Designing a minibinder against a cadherin domain of Protocadherin-16

The target is a cadherin domain of human Protocadherin-16. Its binding site spans several beta strands and the adjoining loops, offering a mixture of nonpolar side chains, charged groups and exposed backbone.

Target sequence: PQPWELRVSEDALLGSEIAQVTGNDVDSGPVLWYVLSPSGPQDPFSVGRYGGRVSLTGPLDFEQCDRYQLQLLAHDGPHEGRANLTVLVEDVNDNAPAF

The binder is an 88-residue minibinder that meets this surface with two helices and a loop.

Starting design: NHNELEGRHLSNEDWLRIYRAQAARHAEMIRQTKRKIRRVQRKLRKDPGSKALLRDLRQLKLALRILQINFKGNLELVAYLEAAIAAQ

The two are predicted to dock like this:
Amino acid sequence: PQPWELRVSEDALLGSEIAQVTGNDVDSGPVLWYVLSPSGPQDPFSVGRYGGRVSLTGPLDFEQCDRYQLQLLAHDGPHEGRANLTVLVEDVNDNAPAF
Amino acid sequence: NHNELEGRHLSNEDWLRIYRAQAARHAEMIRQTKRKIRRVQRKLRKDPGSKALLRDLRQLKLALRILQINFKGNLELVAYLEAAIAAQ
């Protein structure tokens, strides 16, 4: 697995690209099919079949859930690859004394 | 059939299970997003100029479109895998 972490503001807009995963980000070569294995039934992410684009499709709320552990699975028939993705939700109010 | 016992390779039946679960997950997210859209539309009837509600509606409709596209993709993979299994 290729673990990586992303930081996303809780006020990120729906439809935003969270990540773009390619064959080089998984253990296999060029991949045809993608699926995102969520950590729970209300995880607000979705991946497209062909492109590895992970999109935000529901609101984030730091007080309800400040992180998501996701696994992207990709395959091209005889080969499969896995990438682990941690999404850390940032609280907007944590930046109160910004200069 | 040594590769089937290694535990790293998924069979067509395993992938079908995975993609069926993804399709079901997307169907539920679509239902929830449609409910949220209806709620915002009801609020807009009482406050039609609200920039916040209009922004919320636009964002929810974009999320719904993405979910529907990806749901269709998952259903195409389910159909492909069902046909492949039937041909075995």

All structures and effects on binding described here are inferred by computation, and none has been observed experimentally.

In the starting model, the binder's first helix places W15 against target L73, H75 and E80, and I18 and Y19 against target V35. Its second helix runs from Q59, beside target L13 and L14, past N70, at target S46 and V47, to L77, against target W33 and R49. Each round mutates the best design so far and is compared with it. Mutations always refer to the binder, as do residues not marked as the target's.

Round 1 combines L10K, L62M and I66H, and the calculation strongly disfavors it. Beforehand, L10 rests on target E80, L62 on target G15, and I66 on target G15, S55 and T57. The mutant has no reliable placement. A polar imidazole may be a poor substitute for the isoleucine, but any of these mutations could be responsible.

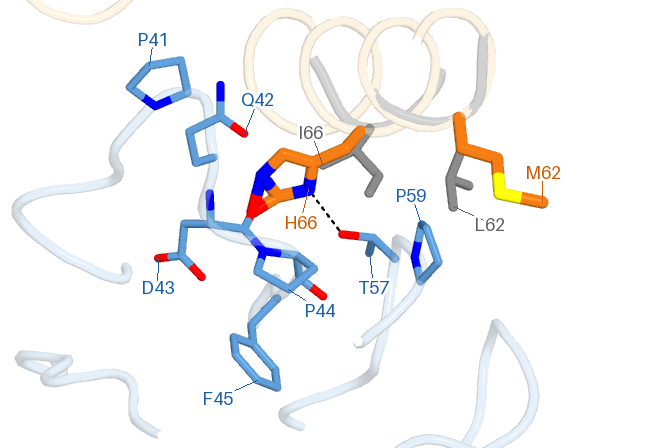
I66H and L62M near target D43, F45 and T57, with the old binder overlaid on the new pose, old side chains gray, new ones orange and target residues blue. Each close-up shows one of several predicted models, with close polar atoms joined by dashes; a bond that most other predictions lack is treated as absent in the text.

Round 2 makes M29H, N70H and E76I, and the modelled interface deteriorates sharply. M29 only grazes the target, whereas N70 hydrogen-bonds to target S46 and the backbone of target V47, and E76 forms a salt bridge with target R49. Disrupting these polar pairings is a plausible cause, although the new pose is too uncertain to confirm it.

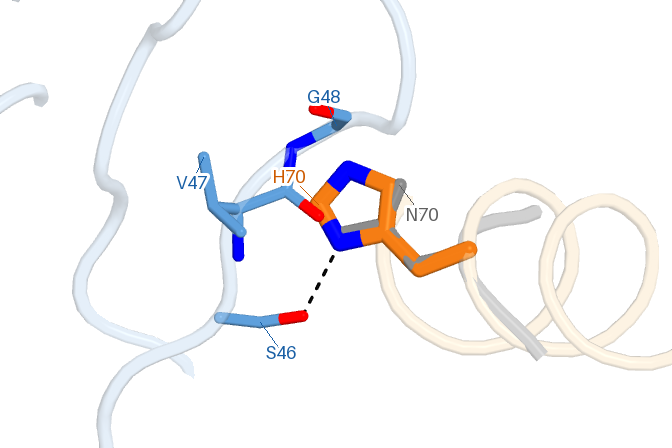
N70H beside target S46, V47 and G48.

Round 3, with Q59E, L62R and G73D, is expected to reduce affinity. E59 still touches target L13 but loses glutamine's packing and backbone hydrogen bond at target L14. R62 stays on target G15, and D73 gains a bond to the backbone of target R49. The binder also shifts, breaking the bonds from R25 and N70 to the backbone of target F45 and V47. These losses may outweigh the gains.

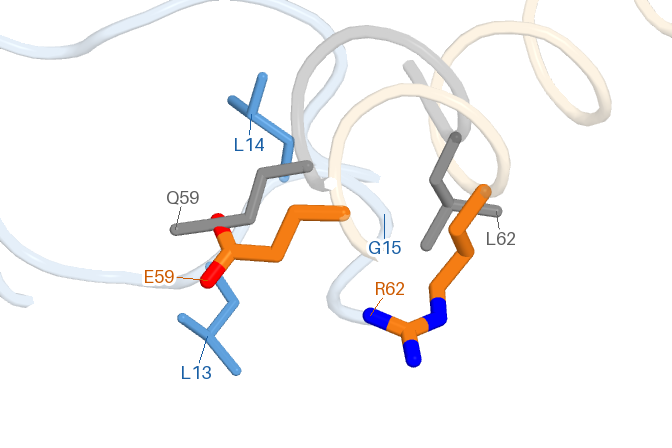
Q59E and L62R with target L13, L14 and G15.

Round 4 introduces L10V, Y19S and I66M, which together are expected to reduce affinity greatly. No trustworthy pose emerges. Serine lacks the ring that Y19 lays on target V35, and methionine lacks the branched shape that I66 fits against target G15, S55 and T57. Lost packing is a reasonable guess, but the effects cannot be separated.

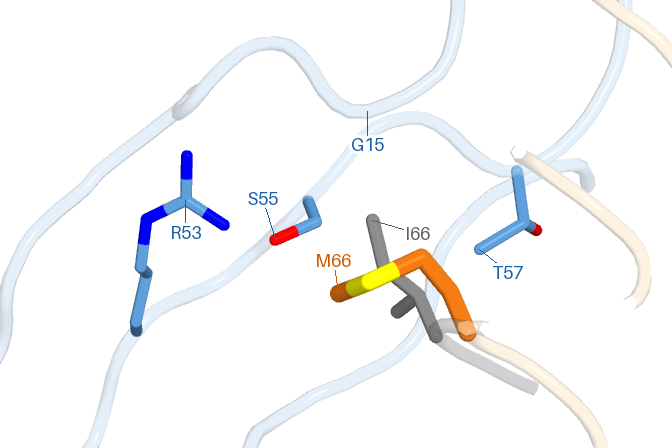
I66M among target G15, R53, S55 and T57.

Round 5 brings R25T, L62W and L77V, and the calculation shows no clear preference. T25 touches target G40 but gives up arginine's bonds to the backbone of target D43 and F45. W62 adds a bond to the backbone of target G15, and V77 keeps leucine's contacts with target W33 and R49. Gains and losses may cancel, and the starting design stays in place.

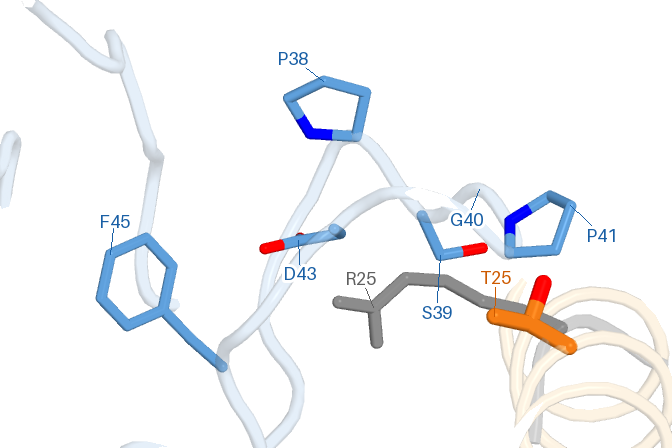
R25T near target P38, G40, D43 and F45.

Round 6 makes L77N alone and is strongly disfavored by the calculation. Leucine lies against target W33 and R49, while the asparagine variant cannot be placed with confidence. Since valine preserves those contacts, the position seems to need nonpolar character more than leucine's exact shape.

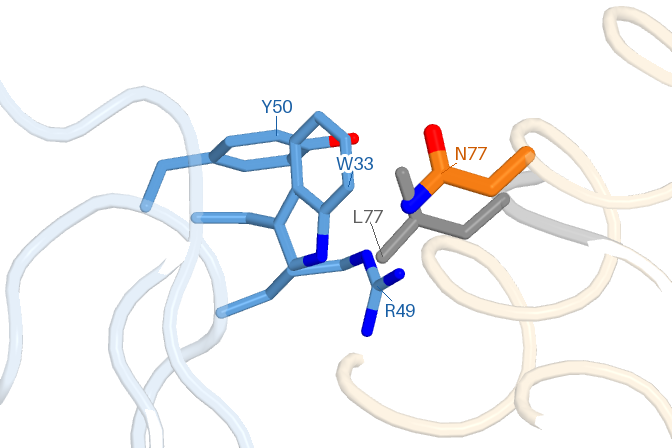
L77N beside target W33, R49 and Y50.

Round 7 tests Q59L, and the modelled interface deteriorates greatly. Glutamine both packs against target L13 and L14 and hydrogen-bonds to the latter's backbone. Leucine's side chain cannot form that bond, and no dependable pose results. Glutamate also loses the bond in round 3, which suggests that the amide's ability to donate hydrogen bonds matters.

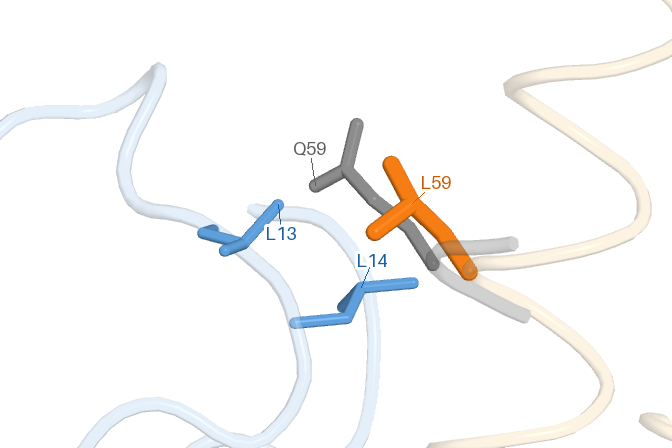
Q59L next to target L13 and L14.

Round 8 tests N70W, which is expected to reduce affinity by a large margin. The compact asparagine bonds to target S46 and V47, and with tryptophan the binder's position becomes uncertain. A bulky ring probably cannot reproduce that geometry, a reading also consistent with histidine in round 2.

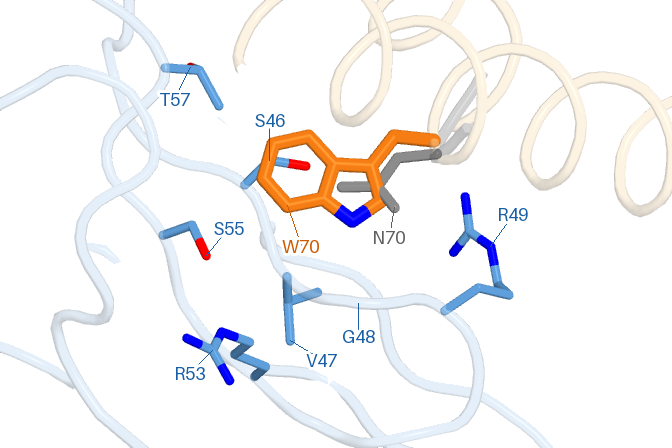
N70W with target S46, V47, R49 and S55.

Round 9 combines E6N, D56Y and L62K and is favored by the calculation. Position 6 has no lasting contact before or after, Y56 newly brushes target L14, and K62 lies on target G15 as leucine did. Meanwhile, A63 loses contact with target L14. These small changes do not readily explain the gain. All three mutations are carried forward in the new best design so far.

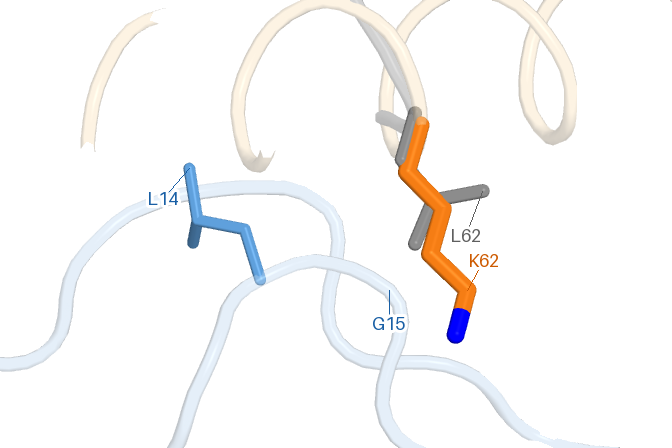
L62K beside target L14 and G15.

Round 10 makes N3Q, and predicted affinity is essentially unchanged. Neither amide at this loop position engages the target steadily. Elsewhere, H9 gains a hydrogen bond to target E80 while R25 loses one to the backbone of target F45. The mutation is not kept.

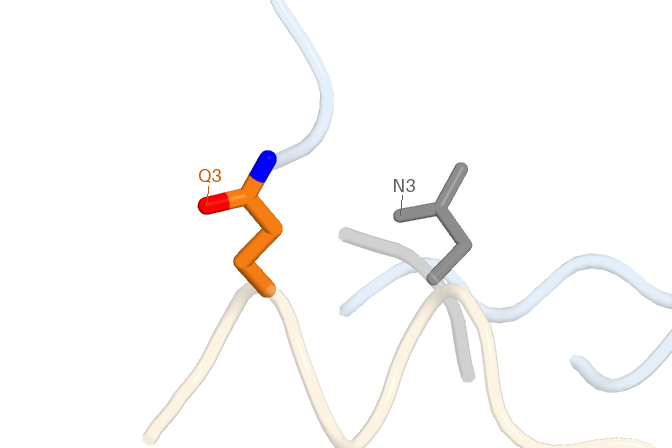
N3Q with the old binder overlaid on the new pose and no target residue near enough to draw.

Round 11 introduces Y19R, and the calculation strongly disfavors it. Tyrosine's ring covers target V35, whereas the arginine variant yields no credible pose. A flexible, charged side chain probably suits this nonpolar spot poorly. Together with serine in round 4, this suggests a need for a broad packing surface.

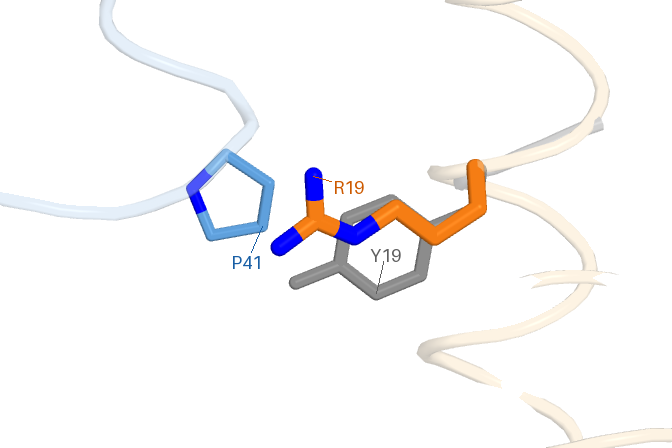
Y19R with target P41, the old binder overlaid on the new pose.

Round 12 introduces Y19W, and the modelled interface holds about level. Tryptophan retains the contact with target V35 and extends to target W33 and Y34, while N70 loses its bond to the backbone of target V47. Another aromatic residue thus appears acceptable, but tyrosine stays.

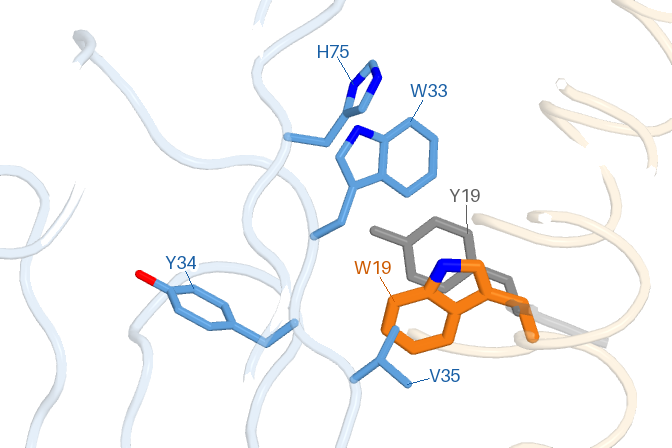
Y19W among target W33, Y34, V35 and H75.

Round 13, with E4N, Q22S and L81F, is expected to enhance affinity. Position 4 trades a glancing contact with target E80 for one with target R82. S22 loses glutamine's bond to the backbone of target L36 and only skims target V35. F81 reaches target H75, where leucine had no steady partner. That ring contact may contribute, though no variant isolates it. All three mutations enter the best design so far.

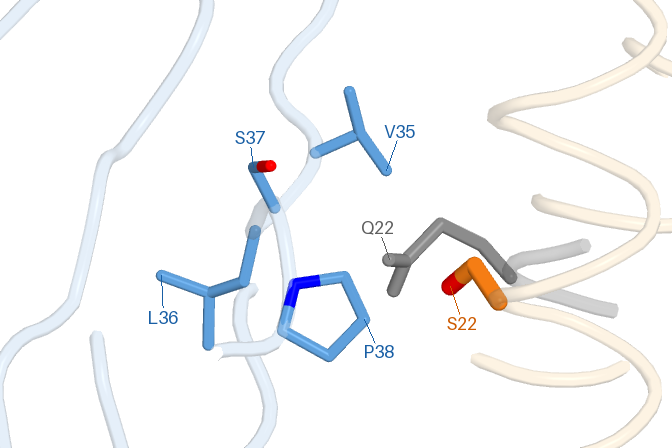
Q22S near target V35, L36, S37 and P38.

Round 14 makes N4Q, H9N and N74F, with little change in expected affinity. Position 4 remains peripheral, and N9 touches target E80 without histidine's hydrogen bond. F74 packs against target V35 and R49, where asparagine scarcely reached the former, but I66 loses target T57. The exchange seems even, and none of these mutations is retained.

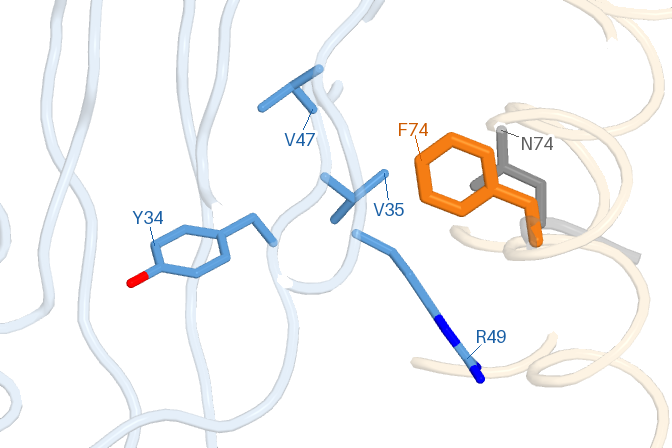
N74F with target Y34, V35, V47 and R49.

Round 15 tests K36M, and the modelled interface improves. Lysine hardly reaches target P59, whereas methionine settles against it, and Y56 now packs against target L14 as well. A flexible, uncharged side chain plausibly suits the proline's nonpolar ring better. The gain belongs to this single mutation, which is carried forward.

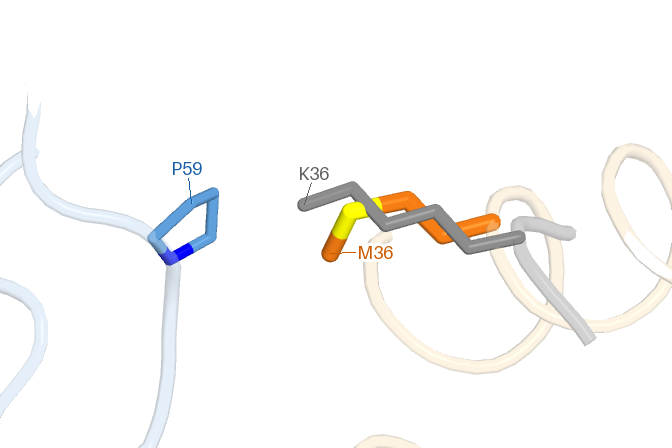
K36M beside target P59.

Round 16 combines W15V, R25N and I66L and is disfavored by the calculation. Tryptophan spans target L73, H75 and E80, but valine only grazes the first two. L66 keeps target G15 while losing target S55 and T57. N25 still bonds to the target backbone, at P41 and D43 instead of D43 and F45. Reduced packing at positions 15 and 66 is a likely cause, though the mutations are not tested separately.

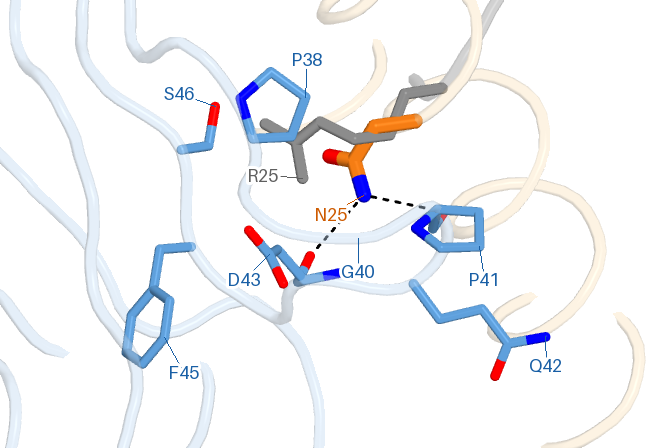
R25N near target P38, P41, D43 and F45.

Round 17 makes Y19W in the current background, and the calculation rates it about equal. By now, Y19 packs against target V35 and H75 and hydrogen-bonds to the latter. Tryptophan keeps target V35 but exchanges target H75 for target Y34 and R49, and F81 also loses target H75. The larger ring seems only to redistribute contacts, so tyrosine remains.

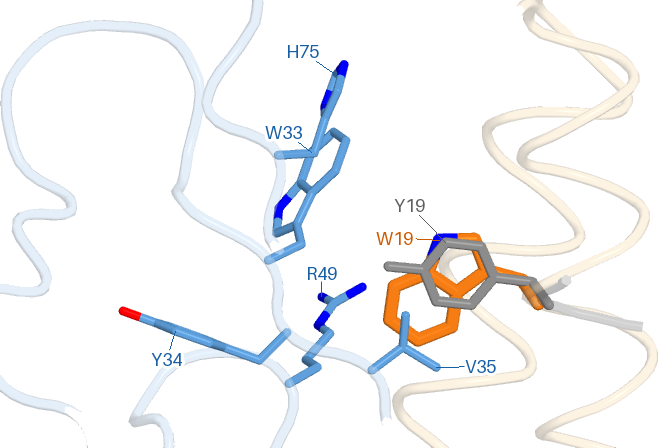
Y19W with target Y34, V35, R49 and H75.

Round 18 makes L10M, leaving predicted affinity much the same. Both residues form a backbone hydrogen bond with target E80, an interaction that needs no particular side chain. Methionine adds packing there, but R25 loses its bond to the backbone of target D43. The mutation is not adopted.

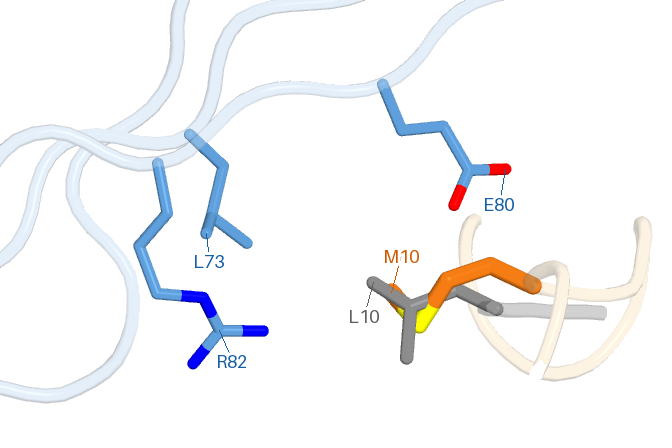
L10M near target L73, E80 and R82.

The best design overall comes from round 15 and carries E4N, E6N, Q22S, K36M, D56Y, L62K and L81F. The calculation strongly favors it over the start, and its interface is predicted with confidence.

Final design: NHNNLNGRHLSNEDWLRIYRASAARHAEMIRQTKRMIRRVQRKLRKDPGSKALLRYLRQLKKALRILQINFKGNLELVAYFEAAIAAQ

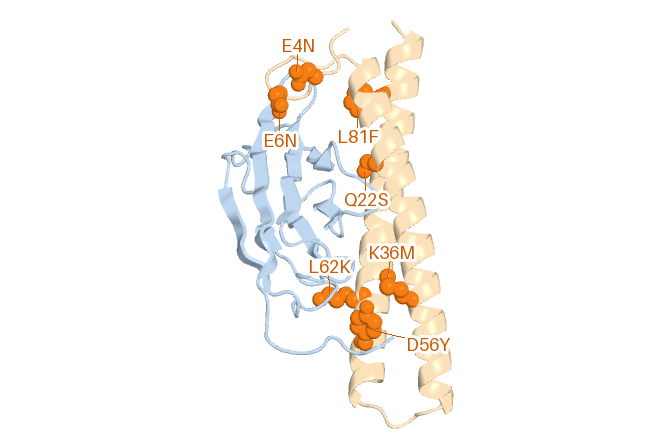
The final complex, with the target pale blue, the binder pale orange and side chains that differ from the start shown as orange spheres.

For this target, the predictions favor nonpolar packing interspersed with well-placed hydrogen bonds. The clearest preferences are an aromatic residue at binder position 19 over target V35, an aliphatic one at 77 against target W33 and R49, and methionine at 36 against target P59. They also favor glutamine at 59 for the backbone of target L14, and asparagine at 70 for target S46 and V47.

Combined mutations give less direct support to W15 and F81 around target H75, Y56 beside target L14, and I66 against target G15, S55 and T57. Binder positions 25 and 62 and the loop near the N-terminus appear more tolerant. The predictions argue against putting charge at 19 or a polar side chain at 77, removing the amide at 59, or crowding position 70 with a ring. Added contacts often bring no predicted benefit when established ones are lost along the way.